# Nanobody design against an Amycolatopsis SnoaL-like domain

The starting design is a 114-residue nanobody (VHH) that meets its target, a SnoaL-like domain protein from an unclassified Amycolatopsis, mainly through its CDR loops. All structures and outcomes here come from computed interfaces, not from measured binding.

Target sequence: METVAEQFNARINAHDLTGLGRLMSDDHRFVDTGGNVVAGKRACLAAWSEFFVAFPEYRNVVDSVTTEGSRISITGHSICPGHPALEGPARWTAVISADELVAEWHVQQG

Starting nanobody: QVQLVESGGGLVQVGGSLRLSCVVSGSLFRFAGMGWYRQAPGKRREMVADITNDGSTKYAGSVKGRFTISRDNAKKTSYLQMNNVKPEDTGVYYCRLTFPYYYWGQGTQVTVSS

A model of the two together, with the target as the first chain:
Amino acid sequence: METVAEQFNARINAHDLTGLGRLMSDDHRFVDTGGNVVAGKRACLAAWSEFFVAFPEYRNVVDSVTTEGSRISITGHSICPGHPALEGPARWTAVISADELVAEWHVQQG
Amino acid sequence: QVQLVESGGGLVQVGGSLRLSCVVSGSLFRFAGMGWYRQAPGKRREMVADITNDGSTKYAGSVKGRFTISRDNAKKTSYLQMNNVKPEDTGVYYCRLTFPYYYWGQGTQVTVSS
Repeated sequence: METVAEQFNARINAHDLTGLGRLMSDDHRFVDTGGNVVAGKRACLAAWSEFFVAFPEYRNVVDSVTTEGSRISITGHSICPGHPALEGPARWTAVISADELVAEWHVQQG
Repeated sequence: QVQLVESGGGLVQVGGSLRLSCVVSGSLFRFAGMGWYRQAPGKRREMVADITNDGSTKYAGSVKGRFTISRDNAKKTSYLQMNNVKPEDTGVYYCRLTFPYYYWGQGTQVTVSS
């Protein structure tokens, strides 16, 4: 059975903005590897939209999934042919709300 | 596709001022975090200043009150204003962008002379 975090990653790999939006809480926030925050569901979807246009071959490969309370961590790596800055080991941590939506998606370059 | 070009480095006298600029190509600037890092010979690259997409700033203790980071989203540019420079500020200064991972510029040399 896929976790909500794995479902969220599958929407990223599908470049599926509608699916991402359905999994986001209204106060959703994206935290990048430098700690920078994009706050709010609308702003995050705009950012993903521009990202998918810029990097149509980007995808995340899952190696392992760990759950600790309301946090789900995915370890794996990113692939984006021709764009080495976007490739390599990474960890994605999802904070899950009581409504089983993703309240935070945190990306850490490994 | 995403490229960062630093400029404004060079020789500056102790107590002087210098302004570094970092121009970013690409559409992601307005969502990204920007930062300046530096590396002195024989030392690790260290954070100097960070600025979030919405303008919040963070500074290394060694530069607080002397350096100011800013950004101009229309020009896709981040600035580092370096005032009252000290010999320990000498190093290669790197512009950094994140979204979601780090993008680094090639660096610009700052040399503080007495």

Numbering runs sequentially along each chain, without an antibody scheme. In CDR3, Phe99, Pro100 and Tyr101 cover a largely hydrophobic target surface that includes Phe30, Phe51, Leu86 and Val107. In CDR1, Leu28 and Phe31 lie against a target helix, and Arg30 forms a salt bridge with its Glu50. Asn53 in CDR2 hydrogen-bonds to the target's Asn36 and Val37.

## 1. S27T/Y102R

S27T/Y102R is predicted to be very harmful. In the starting design, Ser27 grazes the target's Glu50 and Tyr102 rests on its Thr33 and Gly34. The candidate has no reliable docked position, so neither the added methyl nor the swap of a ring for a flexible cation can be singled out.

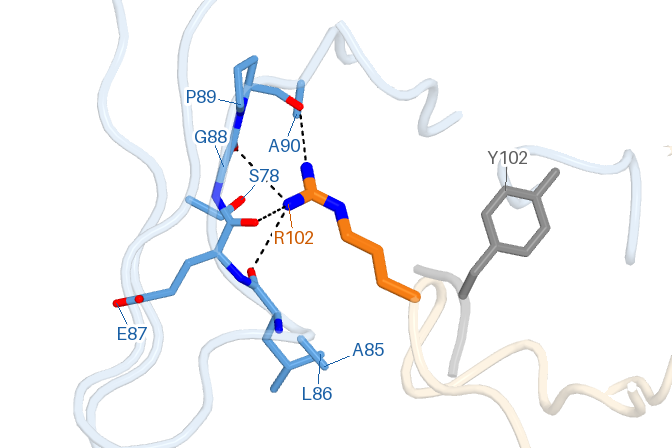
Y102R near the target's Ala85, Leu86 and Glu87, with the old side chain gray, the new one orange and target residues blue. Each close-up shows one of several predicted models, with close polar atoms joined by dashes; a bond that most other predictions lack is treated as absent in the text.

## 2. F99Y/P100L

F99Y/P100L is expected to reduce affinity sharply. Tyr99 keeps the phenylalanine's contacts with the target's Phe30, Ala47 and Phe51, while Leu100 reaches the target's Tyr58 as well. The contacts do not explain the loss, though a hydroxyl may be costly in such nonpolar surroundings.

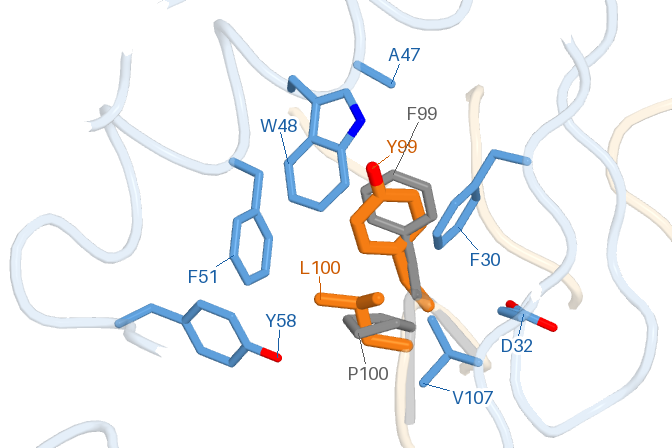
F99Y/P100L among the target's Phe30, Ala47, Phe51 and Tyr58.

## 3. P100L

Alone, P100L is predicted to be harmless but no improvement, so it is not kept. Like proline, leucine touches the target's Phe30, Phe51 and Val107 and bonds to the Thr33 backbone. It adds contacts with the target's Tyr58 and Asp32, while others come and go elsewhere. This points to F99Y, alone or in combination, as the problem in the previous candidate.

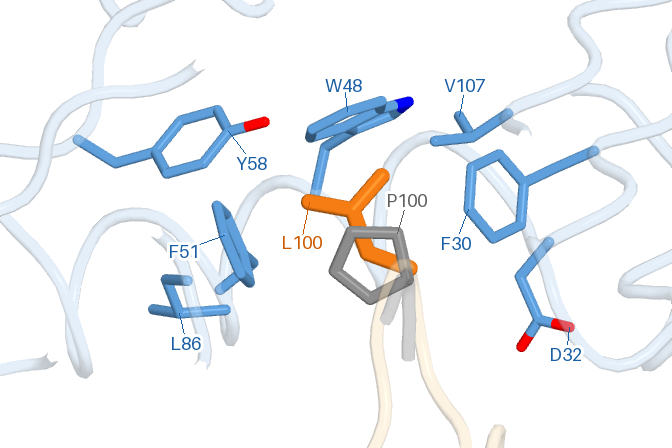
P100L beside the target's Phe30, Phe51, Tyr58 and Val107.

## 4. N53F/F99I

A large drop in affinity is expected from N53F/F99I. The binder loses a polar side chain at the target's Asn36 and Val37, and an aromatic ring against the target's Phe30 and Phe51. No convincing complex emerges, and either loss could be responsible.

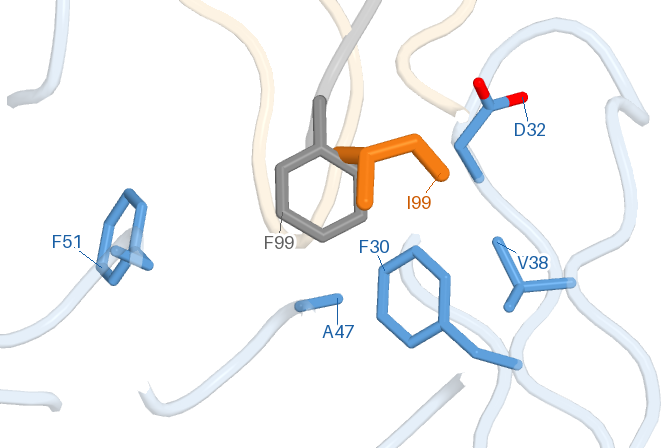
F99I with the target's Phe30, Ala47 and Phe51.

## 5. T98S

T98S is expected to enhance affinity, and this candidate becomes the current lead. Thr98 merely rests against the target's Asp32, whereas Ser98 hydrogen-bonds to it. Removing the methyl probably frees the hydroxyl to face the carboxylate. The binder's Pro100 also gains contact with the target's Leu86.

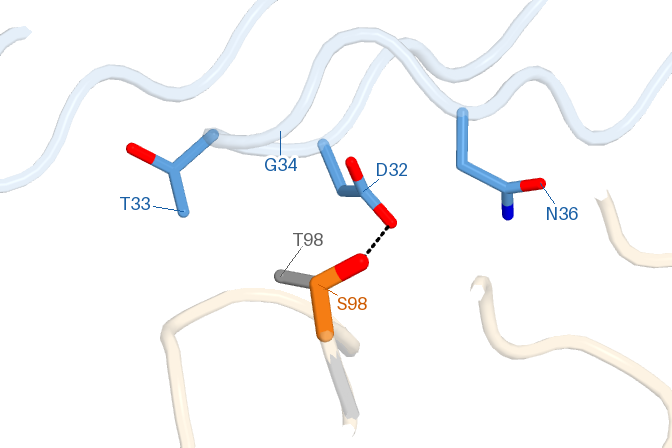
T98S next to the target's Asp32, Thr33 and Asn36.

## 6. Y101P

Y101P is predicted to be severely harmful. In the current lead, Tyr101 hydrogen-bonds to the target's Ser78 and lies against its Leu86, Ala90, Val107 and Gln109. Proline has neither the reach nor the hydroxyl, and it constrains the backbone, which may explain why no dependable binding mode remains.

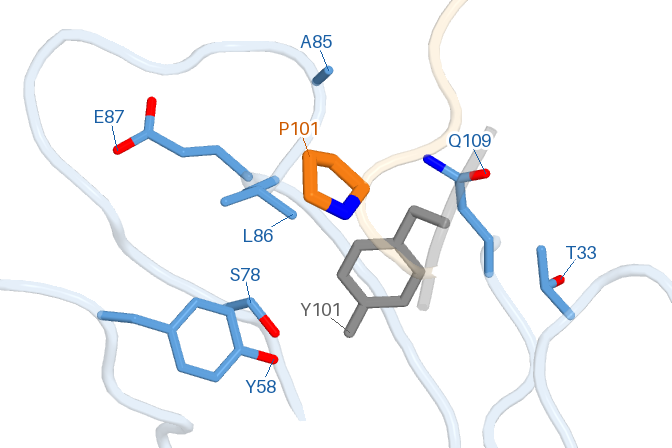
Y101P laid onto the earlier design's pose, with the target's Tyr58, Ser78 and Leu86.

## 7. F31Y

Expected affinity is essentially unchanged by F31Y, and the current lead stays. Tyr31 retains the backbone bond to the target's Asn36 and the contacts with its Ala46, Ala47 and Glu50, but leaves Val38. The hydroxyl seems to be accommodated without finding a partner.

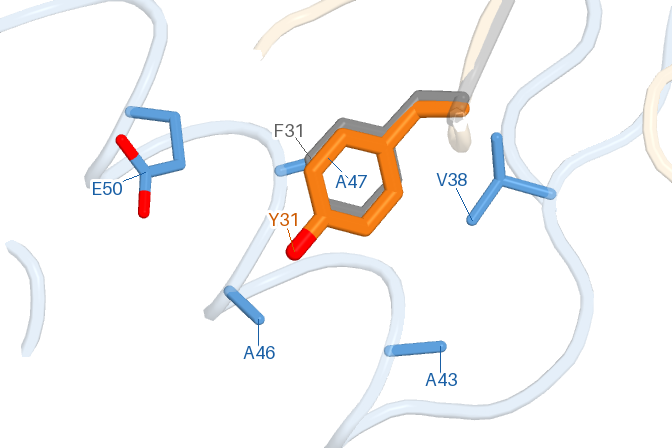
F31Y alongside the target's Val38, Ala46, Ala47 and Glu50.

## 8. G33S/Y102P

The prediction for G33S/Y102P is strongly harmful. Ser33 presses on the target's Asn36, which glycine only brushed. Pro102 gives up the tyrosine's contact with the target's Thr33 and Gly34 and its backbone bond to Gln109. The binder's Phe31 and Asn53 also lose backbone bonds to that Asn36, and a new salt bridge from Arg96 to the target's Asp32 apparently does not compensate.

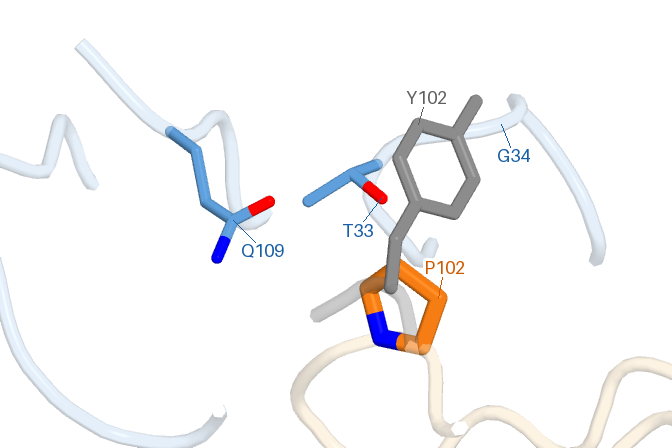
Y102P by the target's Thr33, Gly34 and Gln109.

## 9. S27T/F99H

S27T/F99H is expected to reduce affinity greatly. In the current lead, Ser27 hydrogen-bonds to the target's Glu50 and Phe99 sits among hydrophobic residues. The candidate cannot be placed with confidence. A polar histidine plausibly suits that site poorly, but S27T may contribute too.

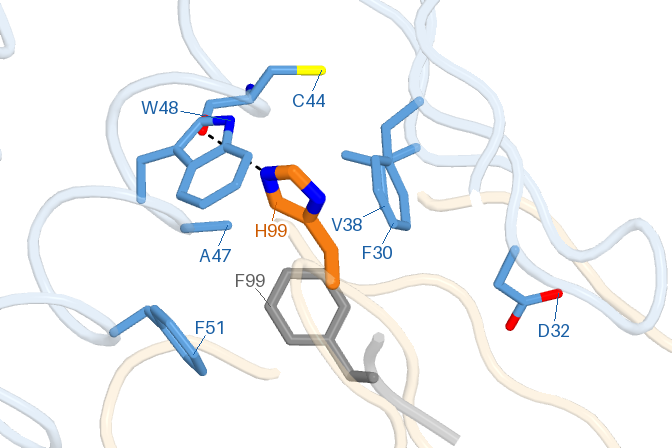
F99H among the target's Phe30, Ala47, Trp48 and Phe51.

## 10. L28F/R30S

L28F/R30S is also predicted to be very harmful. Leu28 had nestled against the target's Glu50 and Phe51, with Arg30 supplying the salt bridge. Neither replacement holds a consistent contact, and the binder's Ser27 loses its bond to Glu50, suggesting that this part of CDR1 lifts off the helix.

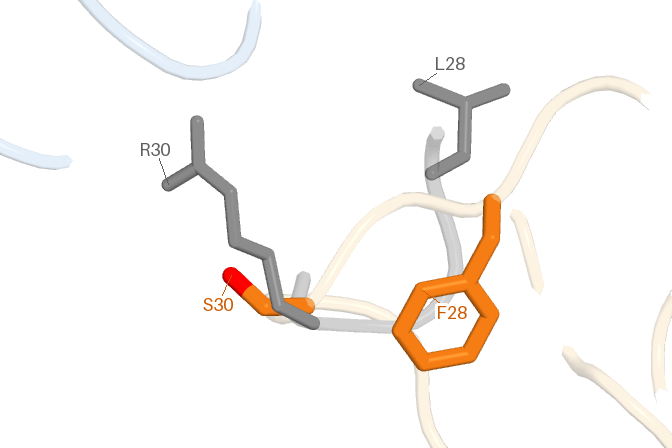
L28F/R30S with the old binder laid onto the new pose and no target residue close enough to draw.

## 11. R30L/N53S

R30L/N53S is predicted to be helpful, and both changes join T98S in the current lead. Leu30 has no stable target contact, so the salt bridge to Glu50 appears dispensable. Ser53 keeps the asparagine's bonds to the target's Asn36 and Val37 and adds another to Asn36. The binder's Gln1 also gains a backbone bond with the target's Ala54. A compact hydroxyl may fit this strand better, but neither change is tested alone.

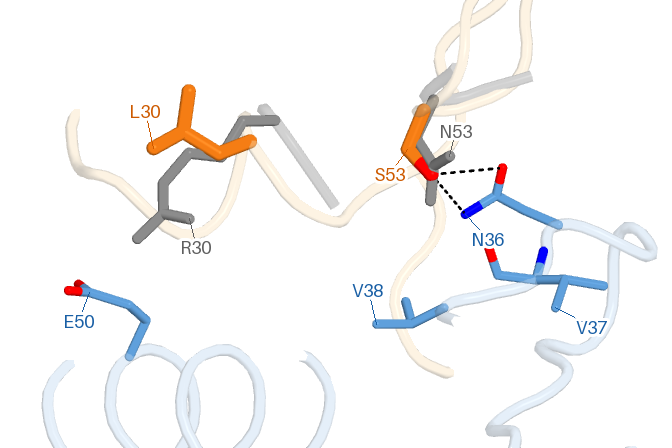
R30L/N53S with the target's Asn36, Val37, Val38 and Glu50.

## 12. S53T

S53T is expected to reduce affinity. Threonine makes the same hydrogen bonds as serine to the target's Asn36 and Val37, so the contacts offer no explanation. The branched side chain may fit less comfortably.

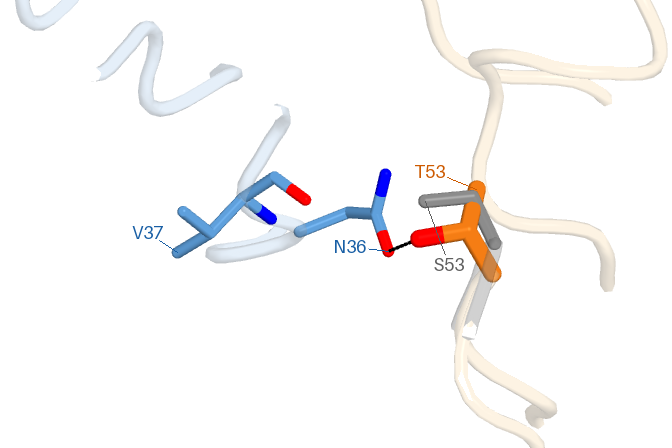
S53T beside the target's Asn36 and Val37.

## 13. L28F/Y101F

A steep loss of affinity is expected with L28F/Y101F, which yields no trustworthy complex. Phe101 lacks the hydroxyl that bonds to the target's Tyr58 and Ser78, and Phe28 is bulkier than the leucine against the target's helix. Since L28F also appears in candidate 10, the hydroxyl cannot take all the blame.

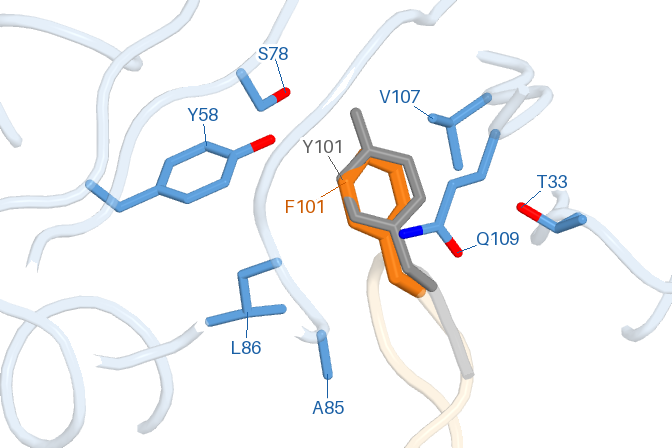
Y101F near the target's Tyr58, Ser78, Leu86 and Val107.

## 14. A32T/Y102F

A32T/Y102F is predicted to be highly harmful, although the contacts show little reason. Thr32 skims the target's Asn36, as alanine did, and now Asp32 too. Phe102 stays on the target's Thr33 and Gly34 and makes a backbone bond to its Gln109.

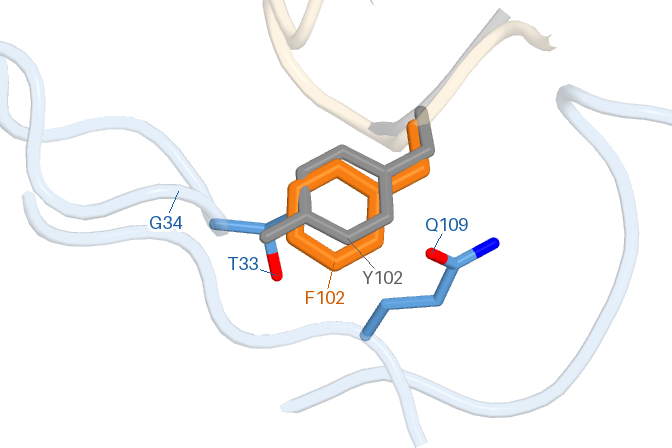
Y102F against the target's Thr33, Gly34 and Gln109.

## 15. S27E/S98K

With S27E/S98K, expected affinity falls a long way, and the binder's placement becomes uncertain. Glu27 brings a negative charge where serine touched the target's Glu50. Lys98 could in principle pair with the target's Asp32, but may be too long for the space where serine hydrogen-bonds.

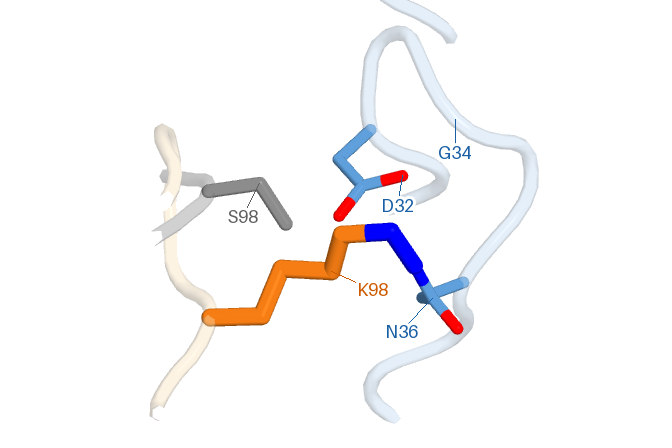
S98K near the target's Asp32, Gly34 and Asn36.

## 16. T52Y/S53N

T52Y/S53N is predicted to be very harmful. Tyr52 leans on the target's Asn36, which threonine hardly reached, while Asn53 preserves the serine's hydrogen bonds. Farther away, Gln1 leaves the target's Ala54 and His83, and Tyr101 loses its bond to the target's Tyr58. Earlier leads carry Asn53, so the bulky tyrosine is the likelier cause, perhaps by shifting the binder.

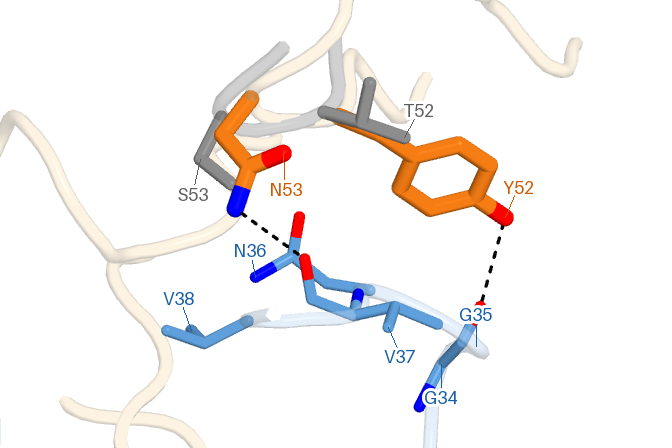
T52Y/S53N along the target's Gly35, Asn36 and Val37.

## 17. G33Y

G33Y alone is expected to reduce affinity drastically. The binder's Gly33 lies just within reach of the target's Asp32 and Asn36, and tyrosine there leaves no credible binding mode. There is probably too little room for a ring.

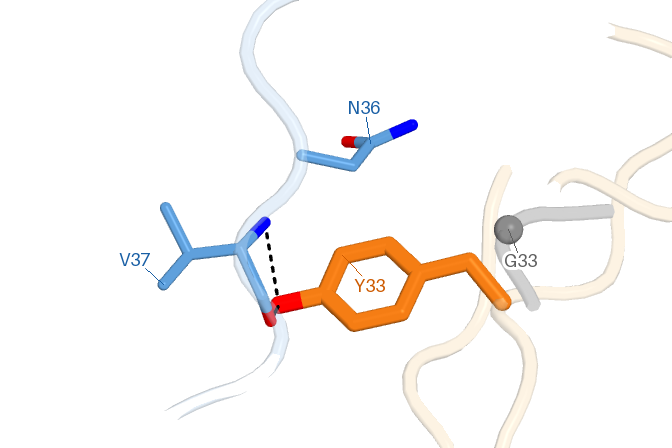
G33Y beside the target's Asn36 and Val37.

## 18. F31L/P100F

F31L/P100F is predicted to be strongly harmful, with no reliable placement on the target. Leu31 removes the ring that covers the target's Val38, Ala46 and Ala47, while Phe100 replaces a compact proline against the target's Phe51 and Val107. Lost coverage, crowding or both could account for this.

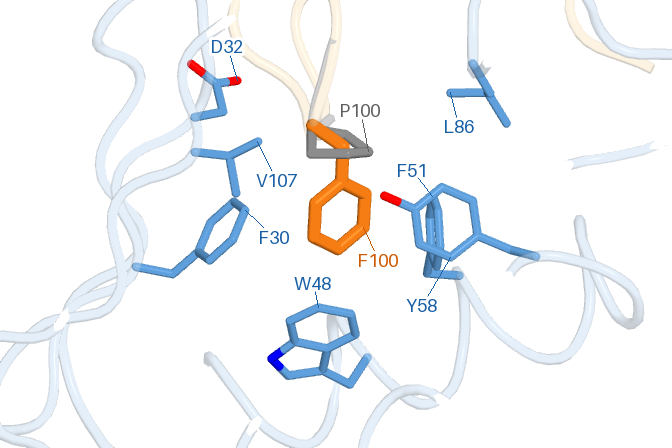
P100F among the target's Phe30, Phe51, Tyr58 and Val107.

## What this target wants

The best design is candidate 11, carrying R30L/N53S/T98S. Its interface is modelled with confidence, and its predicted affinity is far better than that of the starting design.

Final nanobody: QVQLVESGGGLVQVGGSLRLSCVVSGSLFLFAGMGWYRQAPGKRREMVADITSDGSTKYAGSVKGRFTISRDNAKKTSYLQMNNVKPEDTGVYYCRLSFPYYYWGQGTQVTVSS

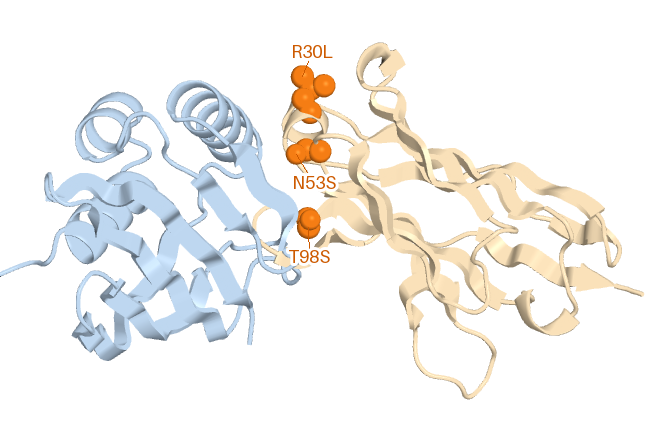
The final complex, with the target pale blue, the binder pale orange and the changed side chains as orange spheres.

The predictions favor a hydrophobic CDR3 core: Phe99 against the target's Phe30, Ala47, Trp48 and Phe51, proline or leucine at 100, and Tyr101 reaching the target's Tyr58 and Ser78. Around it, they favor keeping the binder's Leu28, Tyr102 and an aromatic residue at 31. Several of these preferences rest on paired changes and are tentative.

At the target's polar strands, the predictions favor small hydroxyl side chains, with Ser98 bonding to Asp32 and Ser53 to Asn36 and Val37. Serine does better than threonine at both positions, and the salt bridge to the target's Glu50 seems optional. The clearest things to avoid are proline at binder position 101 and a large side chain at 33, and probably also bulk at 28 or 52 and a polar ring at 99.